Side chain changes in a minibinder against an Immunity MXAN-0049 domain protein

The starting design is a 91-residue minibinder with four helices, and it sits with its second helix laid across the target, an Immunity MXAN-0049 protein domain-containing protein from Bacillota. All structures and binding changes described here are computational predictions, not experimental observations.

Target sequence: MKYYKLLMDSSGENDIVCHYENNYGIQQYDLKMGKKFDGWDDNFEFYYDITEGEVATDYLANDMGWLVVSGKFKKVMEDLGIQAEFFAVNIREKTTKTKLNNYYVTNIIETVDALCLPESEYFETVTKKAGTIYTIQKYAVYGDKLVDKNMFKLPNRQEIPTFVSEIFKDEVSKKKFDRYGIFRD

Starting binder sequence: MYRDVLNRLVNVPKKEEGGYITQEEFDEILFFIYLLDIEEIDDPEIKKAAKKLIKAKQKVINYSENIREKNAKAYGDYYKANKELKELLEQ

In silico complex, binder last:
């Protein structure tokens, strides 16, 4: 089975873009680490400016770089058994305060130690605190470790990208989502 | 030690100043920010410049050239901070 890196699709010139003013102590990377997050603050909100874009897509562009998804997208993830936390989030137009309903900030909490480093292309970086780390240019994975995994993270300092199965890619394609992501292998 | 991480961080963008940052570049910048221990930086000018870059990165939207234009101030602040840190690292 093929696996793909999930990337944001920004091809729509009139798509809504989400901004924030106060991060409430939440870092961009906090929701990319493949584990439960205890620090969500219900006061966190995004805003958008209608002059920057009017189309509410199923995967919203945002200043945090987070997986901000519609309820429709969330439903597909739940139906596929994807292990995630969903934080309901307020998103309002900056002037009119018109709310985008039924949107969630998503934290993928499943990590699978499937990286096949010997078949991957990478650079090494030596750090004082973390030791030697690998910057992966081309990912290779052990497919037998990924049976029934549809969305997941890689561990050991490789958590930031999100990977999806071909089943996930095919399912979201069938449902004709609006600019939900770009898949790369 | 921290210099190797910082050198990687400032050299992630492949385009000259003013270009958009791809999603993969956004994630790679974030990866090195996450690995960086800011308190280990013992050069005060470098530490100040690194903090400025990290703060500027928080407002950059990494999508496309059309979105980059809507985010022009944030991109300007980011590339200015990136250039300042890069110059300090070259000393």
């Amino acid at each position: 089975m093929k696996y793909y890196k999930l990337l944001m699709d920004s091809s729509g010139e009139n798509d809504i873009v989400c901004h924030y003013e106060n991060n409430y102590g939440i870092q961009q990377y906090d929701l990319k680490m493949g584990k439960k997050f205890d620090g969500w603050d219900d006061n966190f909100e995004f805003y958008y400016d209608i002059t920057e874009g009017e189309v509410a897509t199923d995967y919203l562009a945002n200043d945090m770089g987070w997986l901000v998804v519609s309820g429709k997208f969330k439903k597909v993830m739940e139906d596929l058994g994807i292990q995630a936390e969903f934080f309901a989030v307020n998103i309002r137009e900056k002037t009119t305060k018109t709310k985008l309903n039924n949107y969630y900030v998503t934290n993928i909490i499943e990590t699978v130690d499937a990286l096949c480093l010997p078949e991957s292309e990478y650079f090494e970086t030596v750090t004082k605190k973390a030791g030697t780390i690998y910057t992966i240019q081309k990912y290779a994975v052990y497919g037998d470790k990924l049976v029934d995994k549809n969305m997941f993270k890689l561990p050991n300092r490789q958590e930031i990208p999100t990977f999806v199965s071909e089943i996930f890619k095919d399912e979201v394609s069938k449902k004709k989502f609006d600019r939900y992501g770009i898949f790369r292998d | 030690m921290y210099r190797d991480v910082l050198n990687r961080l400032v050299n992630v963008p492949k385009k000259e100043e003013g270009g958009y940052i791809t999603q993969e570049e956004f994630d790679e910048i974030l990866f090195f920010i996450y690995l960086l221990d800011i308190e280990e930086i013992d050069d005060p000018e470098i530490k100040k410049a690194a903090k400025k870059l990290i703060k500027a990165k928080q407002k950059v939207i990494n999508y496309s050239e059309n979105i980059r234009e809507k985010n022009a101030k944030a991109y300007g602040d980011y590339y200015k901070a990136n250039k300042e840190l890069k110059e300090l690292l070259e000393q």

Along helix 2, binder Glu24 and Asp27 form salt bridges with target Lys5 and Lys32, respectively. Binder Leu30 and Tyr34 rest against target Tyr29 and its neighbors, while binder Phe31 and Leu35 cover target Ile133. Helix 1 reaches the target strand around Thr125, and helices 3 and 4, with the loop between them, lie mostly against target loops. Each mutant is ranked against the parent sequence, meaning the best design up to that point.

1. If Asp4→Asn and Phe32→Tyr are introduced into the binder, binding is predicted to weaken. Both original residues only graze the target strands near Thr125. In the mutant, the binder sits differently: Asn4 hydrogen bonds to target Gln28, and Tyr32 finds no consistent partner. The altered placement may account for the loss, but neither mutation can be singled out. Both are dropped.

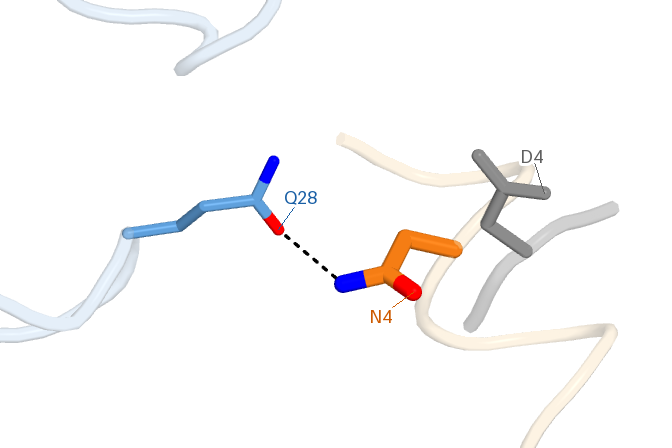
Asp4→Asn near target Gln28, with the old binder laid onto the new pose, the old side chain in gray, the new one in orange and target residues in blue. Dashes in these pictures mark polar contacts in a single prediction; the text counts only contacts that most of the models share.

2. With Tyr63→Gly in place, the binder is predicted to outperform the parent sequence by a wide margin. Tyr63, in the loop between helices 3 and 4, lies against target Met8. Gly63 merely brushes target Ser10, and neighboring binder Ser64 now settles against that serine. Glycine needs little room and allows unusual backbone angles, so it may let this loop fit the target more comfortably. The mutation is carried forward.

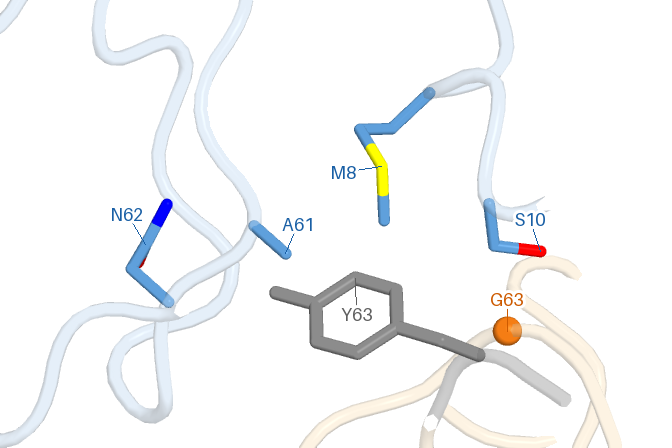
Tyr63→Gly with target Met8, Ser10, Ala61 and Asn62.

3. The model suggests that Leu35→Tyr with Asn62→Pro leaves affinity higher than before. At the end of helix 2, Leu35 contacts target Ile133, whereas Tyr35 also reaches target Ala130 and Arg157. Binder loop position 62 makes little contact either way. Elsewhere, binder Val5, Phe26 and Phe32 gain packing, while contacts with target Ser10 are lost and binder Leu30 leaves target Ile160. The ring may cover more surface and proline may stiffen the loop, but their contributions cannot be separated. Both join the parent sequence.

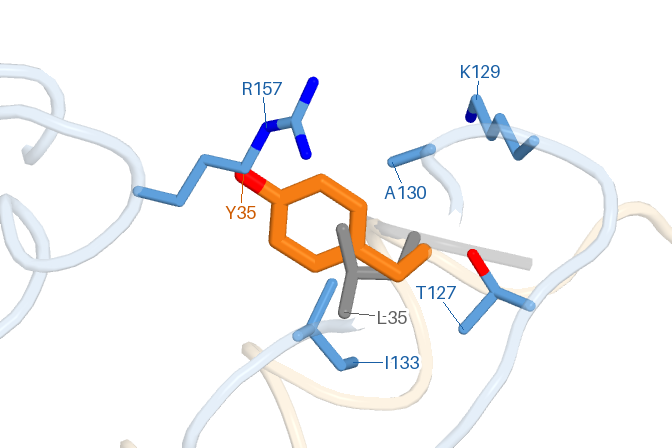
Leu35→Tyr with target Thr127, Lys129, Ala130, Ile133 and Arg157.

4. Judged against the parent sequence, the Asp27→His mutant's predicted hold on the target is neither firmer nor looser. Asp27 in helix 2 pairs with target Lys32 and touches target Ile160, and histidine keeps only the latter contact. Either the salt bridge contributes little, or new packing by binder Gln23, Glu24 and Leu30 offsets its loss. Asp27 stays.

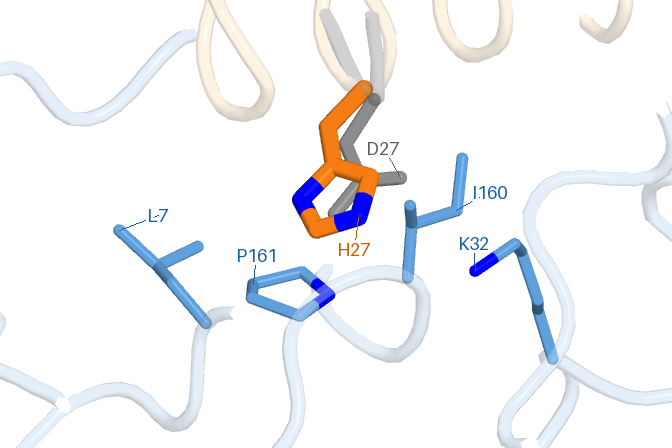
Asp27→His with target Leu7, Lys32, Ile160 and Pro161.

5. The binder is modified through Asp27→Glu and Lys59→Gly, and its computed affinity holds steady. The longer acid preserves both the salt bridge to target Lys32 and the contact with target Ile160. In helix 3, Gly59 gives up lysine's hydrogen bond to the backbone of target Tyr20 and only skims target Asp63, which suggests that this bond is dispensable. Neither mutation is kept.

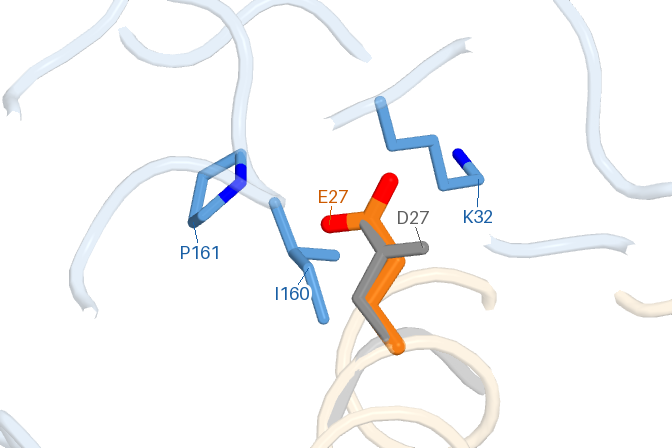
Asp27→Glu with target Lys32, Ile160 and Pro161.

6. If Gln23→Lys and Lys70→Met are introduced, binding is expected to stay about the same. In helix 2, position 23 loses a backbone hydrogen bond with target Asp9, meets target Gly65 and brings a positive charge near target Lys32. In helix 4, Met70 still leans on target Glu52, but loses lysine's contact with target Val17 and its hydrogen bonds to the target backbone at Glu13, Asp15 and Glu52. The contacts do not explain why this costs so little. The parent sequence stands.

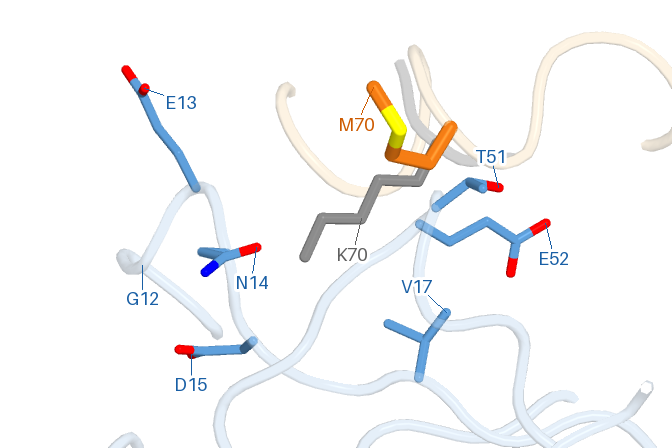
Lys70→Met with target residues including Glu13, Asp15, Val17 and Glu52.

7. With Tyr34→Lys and Tyr35→Phe in place, the binder matches the parent sequence in predicted binding. Lys34 still lies along target Tyr29 and Met33, although a backbone hydrogen bond to target Lys129 disappears. Phe35 retains the contacts with target Ala130, Ile133 and Arg157. Lysine's long hydrocarbon stem can plausibly stand in for a ring on this part of helix 2. Neither mutation is adopted.

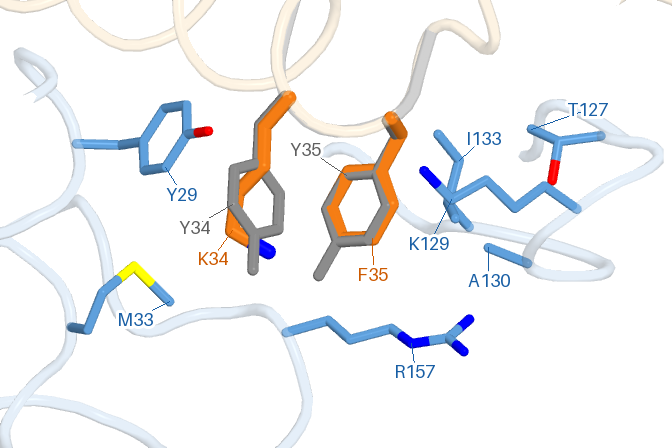
Tyr34→Lys and Tyr35→Phe with target residues including Tyr29, Met33, Ala130, Ile133 and Arg157.

8. The model suggests that Leu30→Tyr leaves affinity lower than before. Leu30, midway along helix 2, nestles against target Gln28, Tyr29 and Lys32. Tyrosine keeps these partners and adds a hydrogen bond to the backbone of target Tyr29, so the contacts alone do not account for the decline. A larger, rigid, more polar side chain may fit this central spot less well. Leu30 is retained.

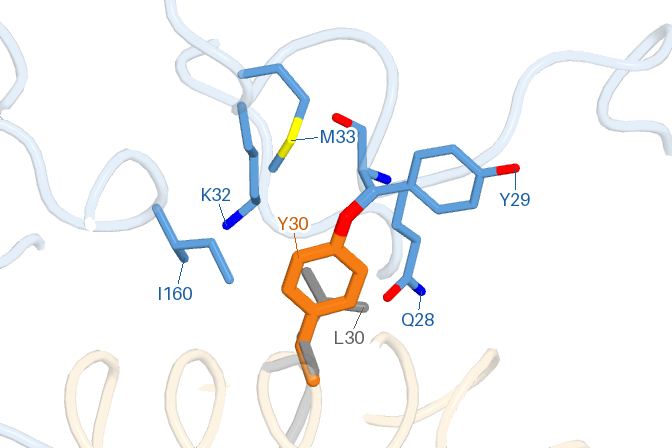
Leu30→Tyr with target Gln28, Tyr29, Lys32, Met33 and Ile160.

9. Compared with the parent sequence, the Lys57→Phe mutant has much the same modelled hold on the target. This helix 3 position trades a hydrogen bond to target Gln28 for packing against the same residue. Binder Gln58 also loses its backbone hydrogen bond to that glutamine, while binder Ile67 picks up target Val17. The gains and losses may roughly cancel, and Lys57 stays.

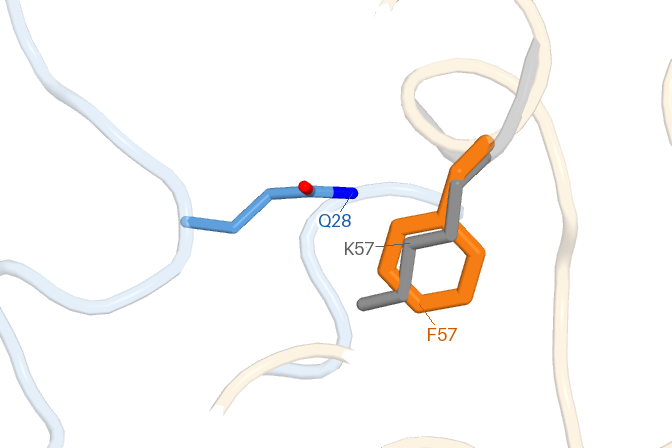
Lys57→Phe beside target Gln28.

10. The binder receives Tyr35→Phe alone, and its predicted affinity holds steady. Either ring sits against target Ala130, Ile133 and Arg157, and added contacts from binder Gln23, Glu24 and Phe32 bring no clear benefit. Since this mutant removes only the hydroxyl, that group appears unnecessary. The parent sequence keeps Tyr35.

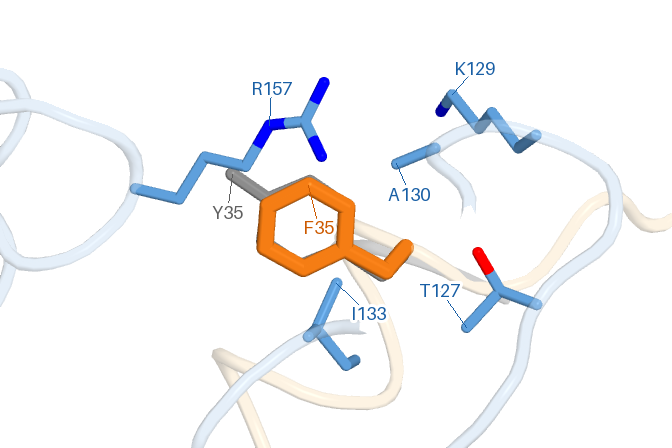
Tyr35→Phe with target Thr127, Lys129, Ala130, Ile133 and Arg157.

11. If Ile61→Tyr and Gly63→Asn are introduced, modelled binding weakens. Both lie in the loop between helices 3 and 4. Tyr61 meets the same target residues as isoleucine, namely Val17, Ala61, Asn62 and Asp63, while binder position 63 shifts its glancing contact from target Met8 and Asp9 to Ser10. New backbone hydrogen bonds from binder Lys57 and Ser64 do not rescue the mutant. Crowding or lost backbone freedom would fit with the result of mutant 2, though either mutation could be responsible. Both are dropped.

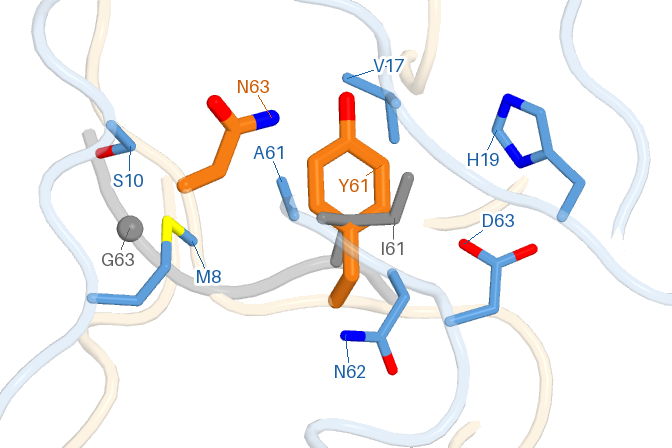
Ile61→Tyr and Gly63→Asn with target residues including Met8, Ser10, Val17, Ala61, Asn62 and Asp63.

12. With Leu36→Phe and Asn71→Thr in place, the binder is predicted to underperform the parent sequence. Leu36, just past helix 2, hardly reaches target Lys129, whereas Phe36 presses against target Thr125, Thr127 and Ile133. Position 71 in helix 4 remains marginal, near target His19. Helix 1 contacts rearrange: binder Met1 leaves target Lys128, binder Val5 moves from target Thr127 to Thr125, and binder Arg8 loses its hydrogen bond to the backbone of target Glu124. The new ring may compete with helix 1 for this surface, though its effect is not isolated. Neither mutation is kept.

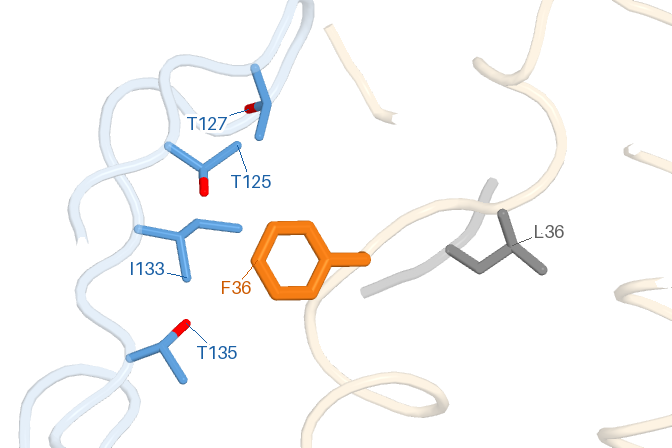
Leu36→Phe with target Thr125, Thr127, Ile133 and Thr135.

13. The model suggests that Glu24→Trp with Tyr35→Asn leaves affinity where it was. Trp24 replaces the salt bridge to target Lys5 with packing and still touches target Leu7. Asn35 loses target Ala130, but stays against target Ile133 and hydrogen bonds to target Arg157 where the ring had packed. Both helix 2 positions seem able to exchange one kind of interaction for another, although opposing effects could be hidden. The parent sequence is unchanged.

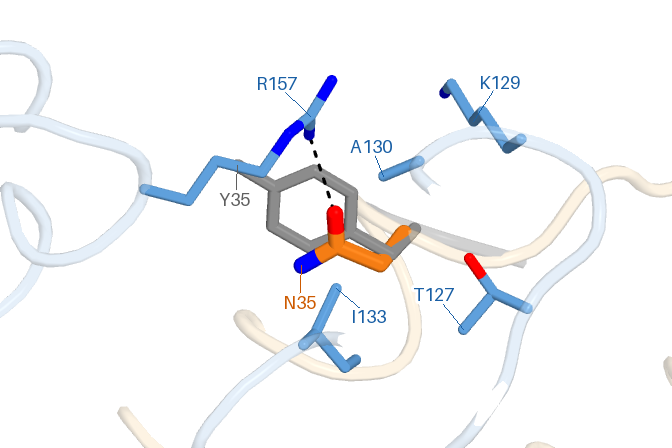
Tyr35→Asn with target Thr127, Lys129, Ala130, Ile133 and Arg157.

14. Judged against the parent sequence, the mutant carrying Glu24→Arg and Lys59→Glu is predicted to grip about equally well. Arg24 loses the salt bridge and makes only faint contact with target Lys5 and Leu7. Glu59 gives up the hydrogen bond to target Tyr20 and sits near the like charge of target Asp63. Both reversals look unfavorable, so the contacts leave this tolerance unexplained. Neither is carried forward.

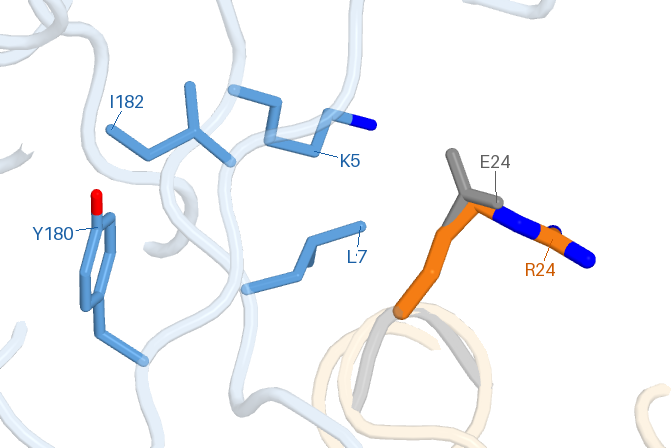
Glu24→Arg with target Lys5, Leu7, Tyr180 and Ile182.

15. The binder is modified through Lys70→Leu, and its computed affinity stays level. Leucine preserves the packing against target Val17 and Glu52 but cannot make lysine's hydrogen bonds to the target backbone. Together with mutant 6, this suggests that nonpolar contact is enough at this helix 4 position. Lys70 remains.

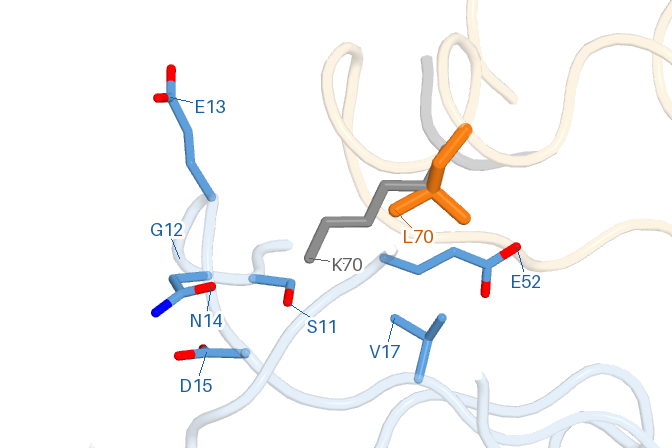
Lys70→Leu with target residues including Glu13, Asp15, Val17 and Glu52.

16. If Phe26→Leu is introduced, predicted binding stays about the same. Phe26 in helix 2 rests on target Met64 and Gly65, while the smaller leucine has no lasting contact with the target. New interactions from binder Glu24, Leu30 and Gly63 may compensate, or the ring may contribute little to begin with. Phe26 is retained.

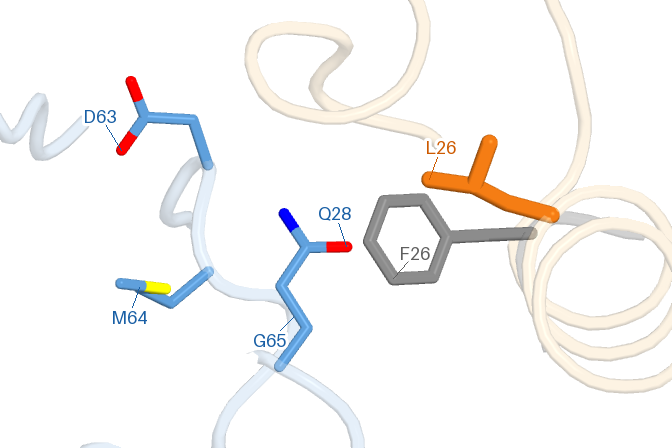
Phe26→Leu with target Gln28, Asp63, Met64 and Gly65.

17. With Lys57→Asn in place, the binder is expected to match the parent sequence. Asparagine maintains the hydrogen bond to target Gln28 and adds a backbone hydrogen bond with it, while binder Leu30 loses touch with target Tyr29. As with phenylalanine, a quite different side chain seems able to engage this glutamine. The mutation is not adopted.

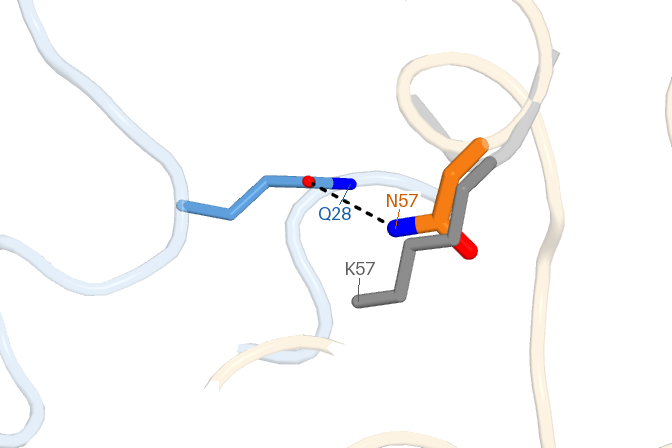
Lys57→Asn beside target Gln28.

The best design in the series is mutant 3, which carries Leu35→Tyr, Asn62→Pro and the inherited Tyr63→Gly. It ranks far above the starting design in predicted binding, and its interface is modelled with confidence.

Final binder sequence: MYRDVLNRLVNVPKKEEGGYITQEEFDEILFFIYYLDIEEIDDPEIKKAAKKLIKAKQKVIPGSENIREKNAKAYGDYYKANKELKELLEQ

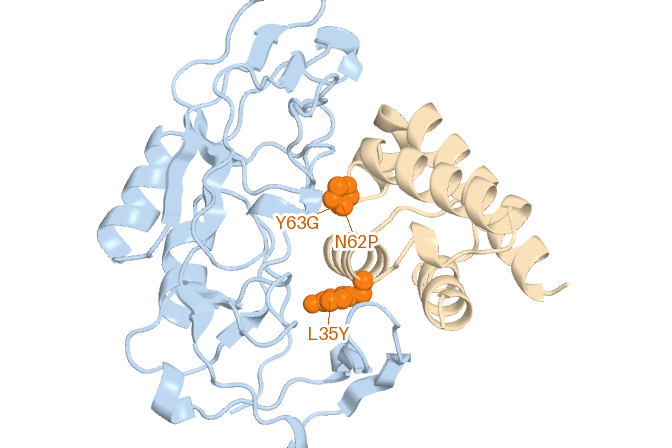
The whole final complex, with the target in pale blue, the binder in pale orange and the side chains that differ from the start as orange spheres.

For this target, the predictions favor a largely hydrophobic helix 2 face, with binder Leu30 against target Gln28, Tyr29 and Lys32, and binder Phe31, Phe32 and Tyr35 gathered around target Ile133. Leucine is preferred to tyrosine at binder position 30. At position 35, tyrosine, phenylalanine and asparagine all reach target Arg157 and appear acceptable, though asparagine is seen only in a double mutant. In the binder loop after helix 3, the favored combination is Ile61, Pro62 and Gly63. The glycine gives the clearest single predicted gain, while proline shares its credit with Tyr35.

Binder positions 23, 24, 26, 27, 34, 57, 59 and 70 tolerate the substitutions tried, so their particular charges and rings seem less important. The predictions argue against extra bulk at position 30 and, less certainly because the mutations come in pairs, against enlarging Ile61, Gly63 or Leu36, or combining Asn4 with Tyr32. Added contacts are a poor guide here unless the central helix and the loop still fit the target.